Scientist: The nanobody covers a largely helical, acid-rich surface on the SOS cell division inhibitor from an unclassified Marinobacter.

The target sequence is: MPLTLEKLDDLNDELRQALVAENWSGFSDLNSLIQPAVEGVMTSLRAGEVSPEAVQERLETLQSLCLEAQGGAERTREEARAALKDIQRNQQATRAYHNVQGGPAG

The starting nanobody is: QVQLVESGGGLVQAGGSLRLSCAVSGRTDSVKVSGWFRQAPGKEREFVATIFKLSGVTLYADSVKGRFTISRDTAKNMVFLQMNSLKIEDTALYYCAVITKRGYDSPSDPDDYDYWGQGTQVTVSS

Numbering runs sequentially along each chain, without an antibody scheme. How do the two meet?

Colleague: Mostly through the binder's CDR2, around target Glu14, and its CDR3, along target Asp9, Asp13 and Gln17. All structures and binding outcomes here are computed, with nothing measured. Each trial edits the best binder so far, the incumbent, and is judged against it.

Scientist: The first trial changes tyrosine 104 to phenylalanine in CDR3. The tyrosine rests against target Asp13 and Gln17, with backbone hydrogen bonds to Arg16 and Gln17. What happens?

Colleague: Computed binding goes down. Phenylalanine keeps those bonds and the Gln17 packing, but loses target Asp13, as does binder Gly103, which had a backbone hydrogen bond to it. The hydroxyl may help seat this stretch of loop.

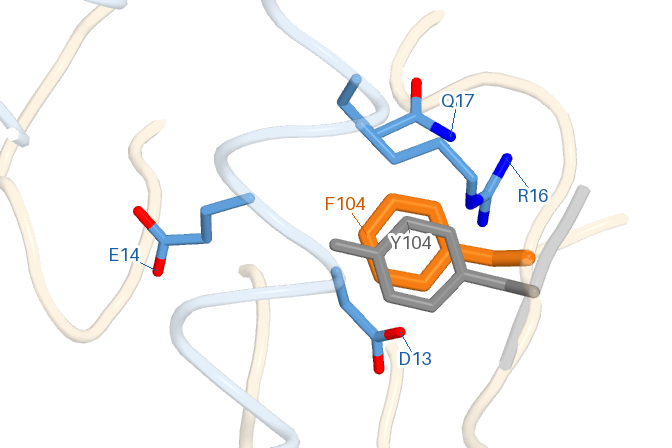
Tyrosine 104 to phenylalanine, with the old side chain gray, the new one orange, and target Asp13, Glu14, Arg16 and Gln17 blue. Here and below, any dashes link polar atoms that lie close in one sampled model; the text follows the consensus of the predictions, so the two can differ.

Scientist: In CDR2, Phe52 lies against target Glu14 and Gln17. What about phenylalanine 52 to glycine?

Colleague: That is predicted to weaken binding. The binder can no longer be placed reliably, probably because the ring supplies packing that glycine cannot.

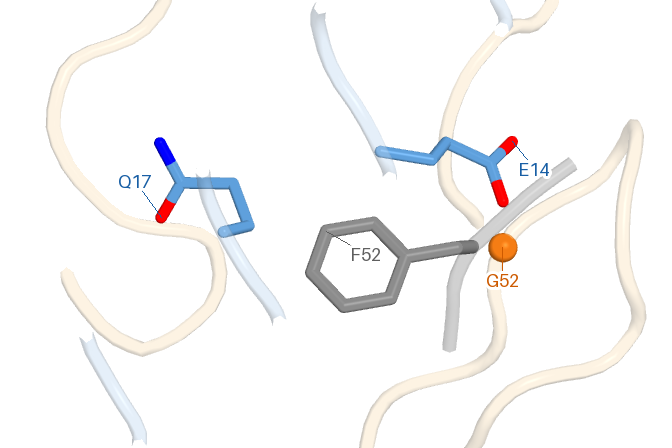
Phenylalanine 52 to glycine, beside target Glu14 and Gln17.

Scientist: Suppose tyrosine 104 to isoleucine comes with serine 106 to glycine. The tyrosine covers target Asp13 and Gln17, while the serine only grazes Gln17.

Colleague: The modelled interface deteriorates, leaving no dependable pose. Losing the ring or loosening the loop could be responsible, but the edits aren't separated.

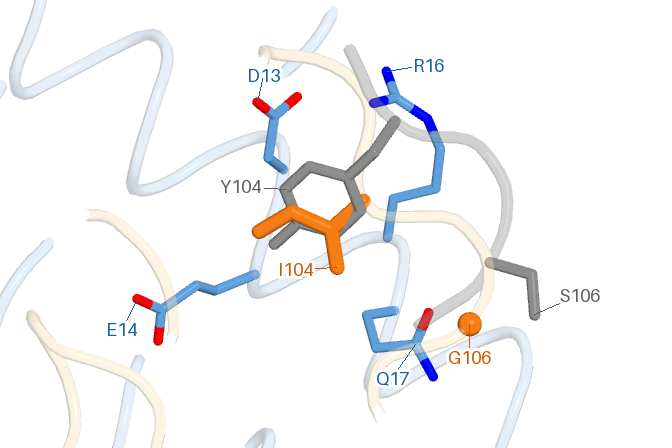
Tyrosine 104 to isoleucine and serine 106 to glycine, near target Asp13 and Gln17.

Scientist: Binder Ser55 hydrogen-bonds to target Glu14 through backbone and side chain, and touches Leu30. What does serine 55 to histidine do?

Colleague: Computed binding stays about level, so the incumbent remains. Histidine keeps those contacts and adds packing against target Glu14 and Gly26, apparently without net benefit.

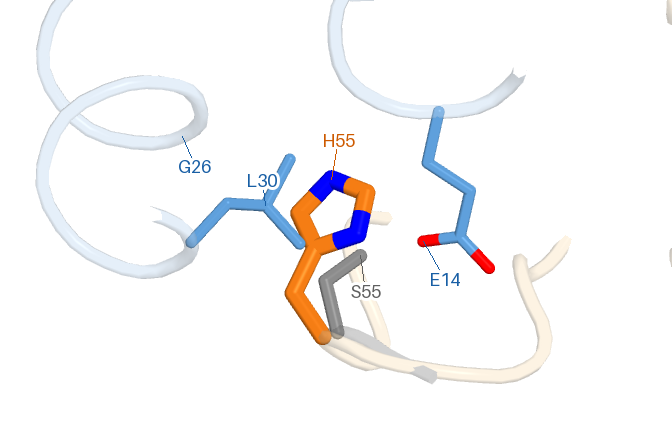
Serine 55 to histidine, with target Glu14, Gly26 and Leu30.

Scientist: Next come valine 57 to serine and aspartate 105 to asparagine. The valine skims target Asn23 and Gly26, and the aspartate has a backbone hydrogen bond to target Gln17.

Colleague: The pair is predicted to strengthen binding, and both edits are carried forward. Their contacts don't change. Removing a negative charge near an acidic surface may help, though neither edit is tested alone.

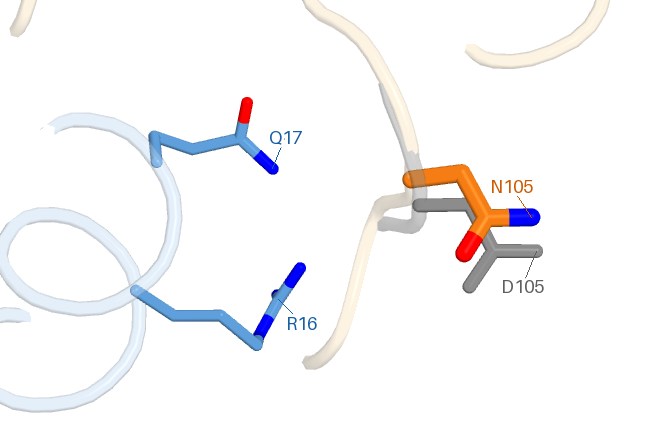
Aspartate 105 to asparagine, beside target Arg16 and Gln17.

Scientist: How about leucine 54 to asparagine with serine 55 to histidine? The leucine nestles among target Asp10, Leu11, Glu14 and Leu33, and the serine bonds to Glu14.

Colleague: Computed binding goes down sharply, and the pose becomes uncertain. Since histidine alone was neutral earlier, suspicion falls on asparagine, a polar group poorly suited to the target's leucines.

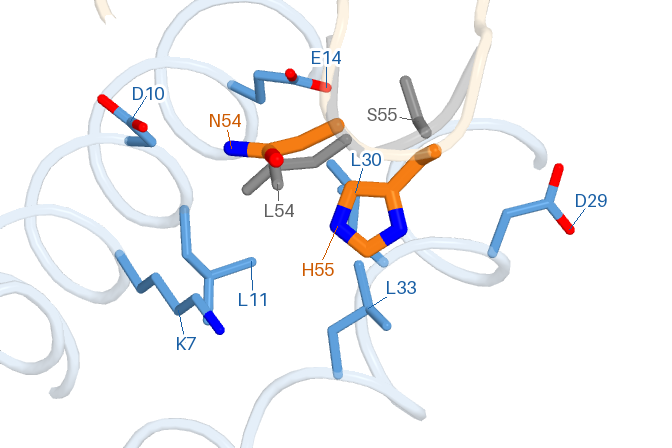
Leucine 54 to asparagine and serine 55 to histidine, overlaid on the earlier pose near target Leu11, Glu14, Leu30 and Leu33.

Scientist: Binder Arg102, in CDR3, leans on target Asp9 and forms salt bridges with Asp9 and Asp13. What follows from arginine 102 to serine?

Colleague: The design is more likely to bind, by the model, and becomes the incumbent. Serine only brushes target Asp9, Asp10 and Asp13, so the contacts don't explain the gain. Exposed salt bridges sometimes fail to repay the cost of immobilizing and desolvating a long side chain.

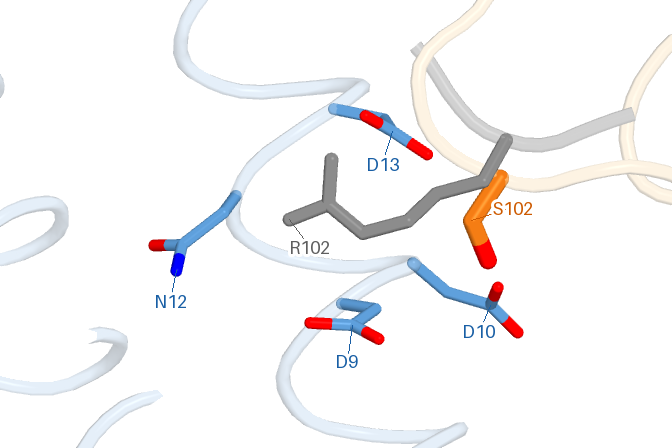
Arginine 102 to serine, with target Asp9, Asp10 and Asp13.

Scientist: Now phenylalanine 52 to glycine is combined with serine 55 to histidine. Both old residues contact target Glu14, with the ring also reaching Gln17 and the serine Leu30.

Colleague: The modelled interface deteriorates badly, and no trustworthy placement emerges. Given the earlier single edits, the missing ring is the likelier cause.

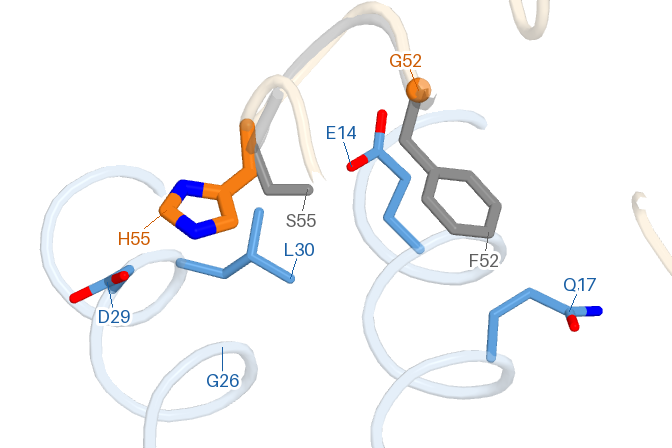
Phenylalanine 52 to glycine and serine 55 to histidine, overlaid on the earlier pose near target Glu14, Gln17 and Leu30.

Scientist: And proline 107 to glutamine? That CDR3 proline sits against target Gln17.

Colleague: Computed binding goes down. Glutamine hardly reaches Gln17, and the loop may also miss proline's rigidity.

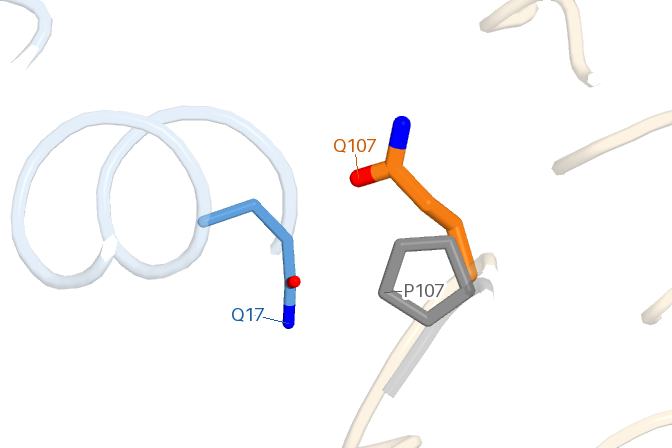
Proline 107 to glutamine, beside target Gln17.

Scientist: What about serine 55 to valine, where the serine hydrogen-bonds to target Glu14 and touches Leu30?

Colleague: The modelled interface improves, and valine joins the incumbent. It gives up both hydrogen bonds but packs against target Asp29 and Leu30, and binder Leu54 now reaches Leu30 too. A compact nonpolar group seems to extend the hydrophobic patch enough to outweigh the loss.

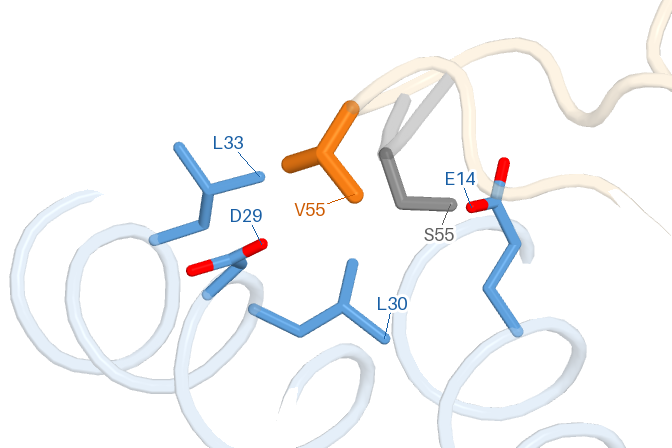
Serine 55 to valine, with target Glu14, Asp29, Leu30 and Leu33.

Scientist: Take valine 55 to phenylalanine with leucine 59 to valine, both in CDR2. Val55 meets target Asp29 and Leu30, while Leu59 just skims target Ala21.

Colleague: That design is far less likely to bind, by the model, and has no reliable pose. The ring may be too bulky here, although histidine was tolerated and the other edit could contribute.

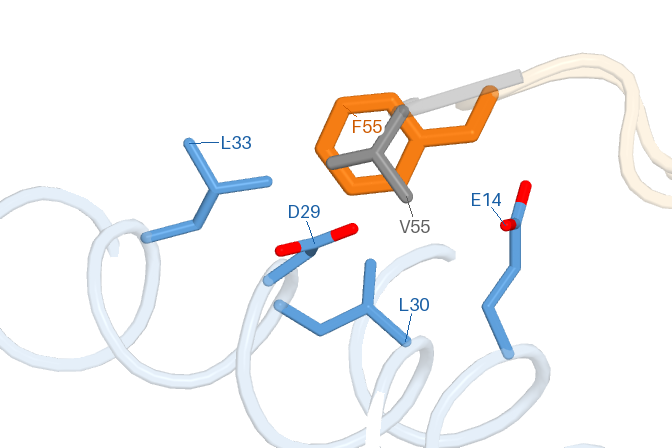
Valine 55 to phenylalanine, near target Asp29, Leu30 and Leu33.

Scientist: Binder Tyr104 still lies across target Asp13 and Gln17. How does tyrosine 104 to asparagine fare?

Colleague: It is predicted to weaken binding greatly, with no convincing placement. Since phenylalanine also falls short, the site appears to favor both the ring and its hydroxyl.

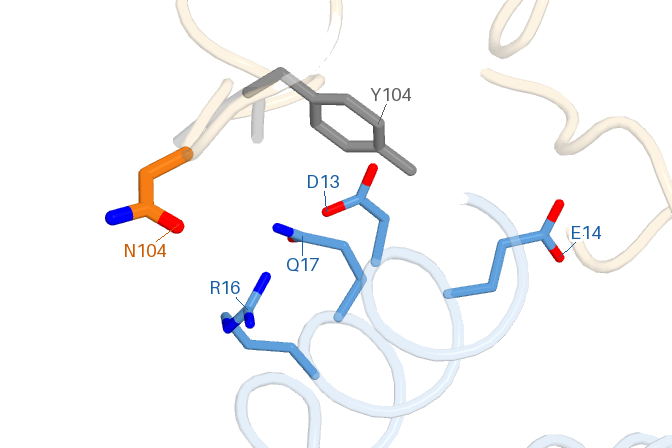
Tyrosine 104 to asparagine, overlaid on the earlier pose beside target Asp13 and Gln17.

Scientist: What of serine 106 to arginine? The serine makes only glancing contact with target Gln17.

Colleague: Computed binding is essentially unchanged, and serine stays. Arginine finds no lasting partner on the target, which may be why its charge adds nothing.

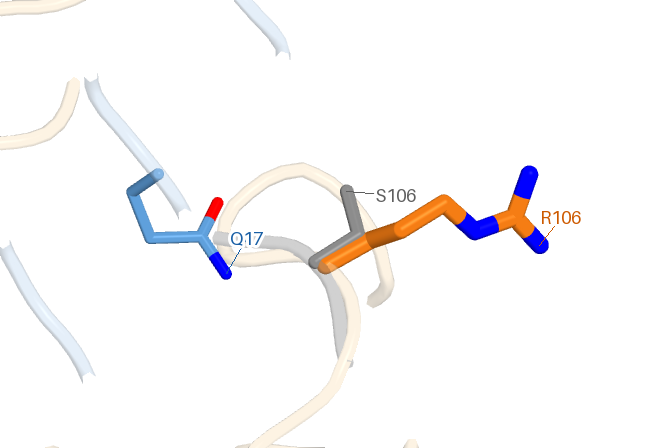
Serine 106 to arginine, with target Gln17.

Scientist: Another trial pairs phenylalanine 52 to threonine with serine 102 to asparagine. The ring presses on target Glu14 and Gln17, and the serine brushes target Asp9, Asp10 and Asp13.

Colleague: Computed binding goes down steeply. Threonine touches and hydrogen-bonds to target Glu14 but loses Gln17, while asparagine only grazes the same aspartates and target Met1. Losing the ring is the plausible cause, though this trial doesn't isolate it.

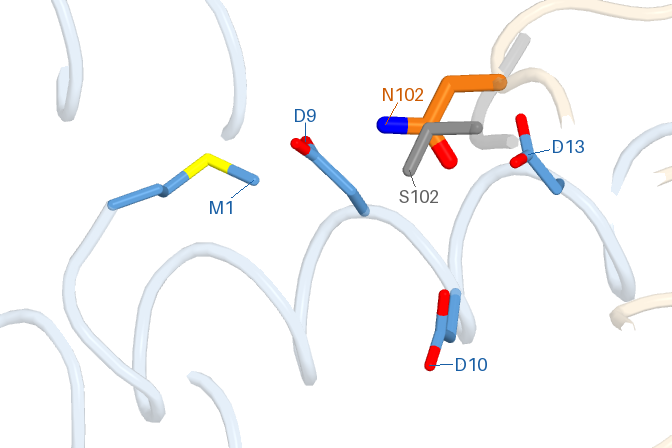
Serine 102 to asparagine, with target Met1, Asp9, Asp10 and Asp13.

Scientist: Consider serine 57 to aspartate with threonine 100 to valine. The serine lightly touches target Asn23 and Gly26, and the threonine, in CDR3, has no persistent target contact.

Colleague: Together they are predicted to weaken binding. The new aspartate sits near target Asp29, suggesting charge repulsion. Valine makes no steady contact either, but an effect on loop shape can't be excluded.

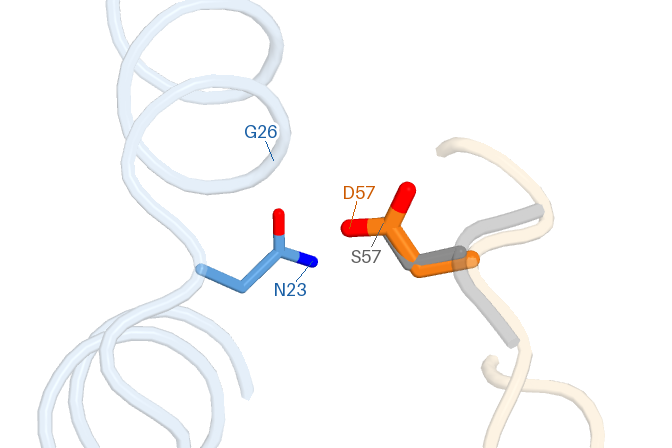
Serine 57 to aspartate, near target Asn23 and Gly26.

Scientist: Binder Leu54 now contacts target Asp10, Leu11, Glu14, Leu30 and Leu33, with a backbone hydrogen bond to Glu14. What does leucine 54 to arginine do?

Colleague: The modelled interface deteriorates severely, and the binder has no settled position. Despite the nearby acids, this spot probably needs a nonpolar side chain against the target's leucines, which fits the asparagine result too.

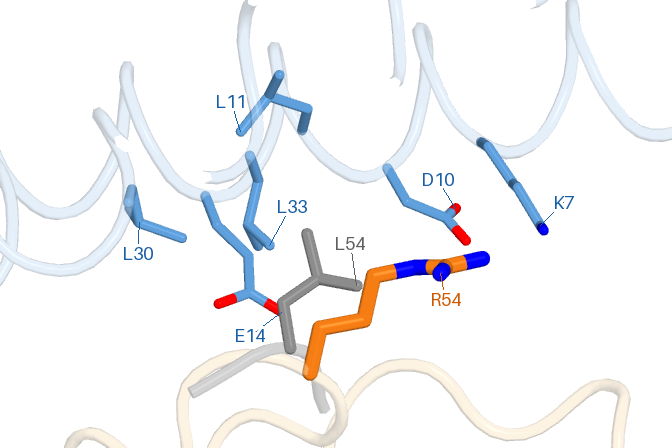
Leucine 54 to arginine, overlaid on the earlier pose among target Asp10, Leu11, Glu14, Leu30 and Leu33.

Scientist: Which design comes out best overall?

Colleague: The one carrying serine 55 to valine, valine 57 to serine, arginine 102 to serine and aspartate 105 to asparagine. By the model, it is far more likely to bind than the start, and its interface is predicted with confidence.

Its sequence is: QVQLVESGGGLVQAGGSLRLSCAVSGRTDSVKVSGWFRQAPGKEREFVATIFKLVGSTLYADSVKGRFTISRDTAKNMVFLQMNSLKIEDTALYYCAVITKSGYNSPSDPDDYDYWGQGTQVTVSS

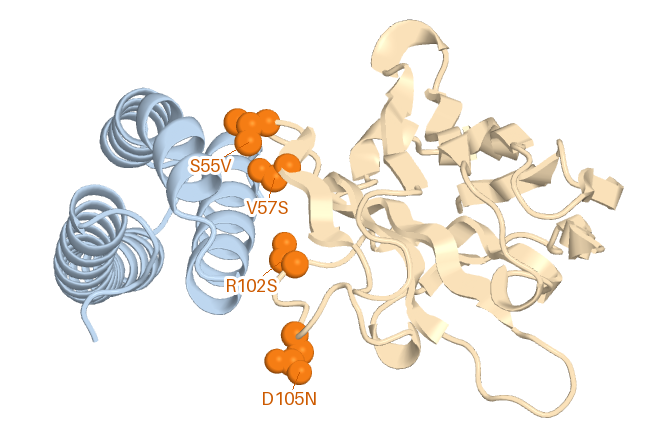
The final complex, with the target pale blue, the binder pale orange, and side chains that differ from the start as orange spheres.

Scientist: So what does this target want from a binder?

Colleague: The predictions favor snug nonpolar packing within an acidic surface. Binder Leu54 and a compact Val55 cover the patch around target Leu11, Leu30 and Leu33. Binder Phe52 and Tyr104 lay aromatic rings along target Asp13, Glu14 and Gln17, supported by binder Pro107. Backbone hydrogen bonds come from binder Lys53, Leu54, Gly103 and Asn105. Binder Lys32 forms salt bridges with target Glu6 and Asp10, and binder Lys53 with Asp10, though no trial tests either lysine.

At binder positions 57, 102 and 105, the favored design has small, neutral polar side chains. The predictions argue against removing either ring or the tyrosine's hydroxyl, putting polar or charged groups at 54, and, less certainly, placing phenylalanine at 55 or an acid at 57. Nor do they favor arginine simply because the target is acidic.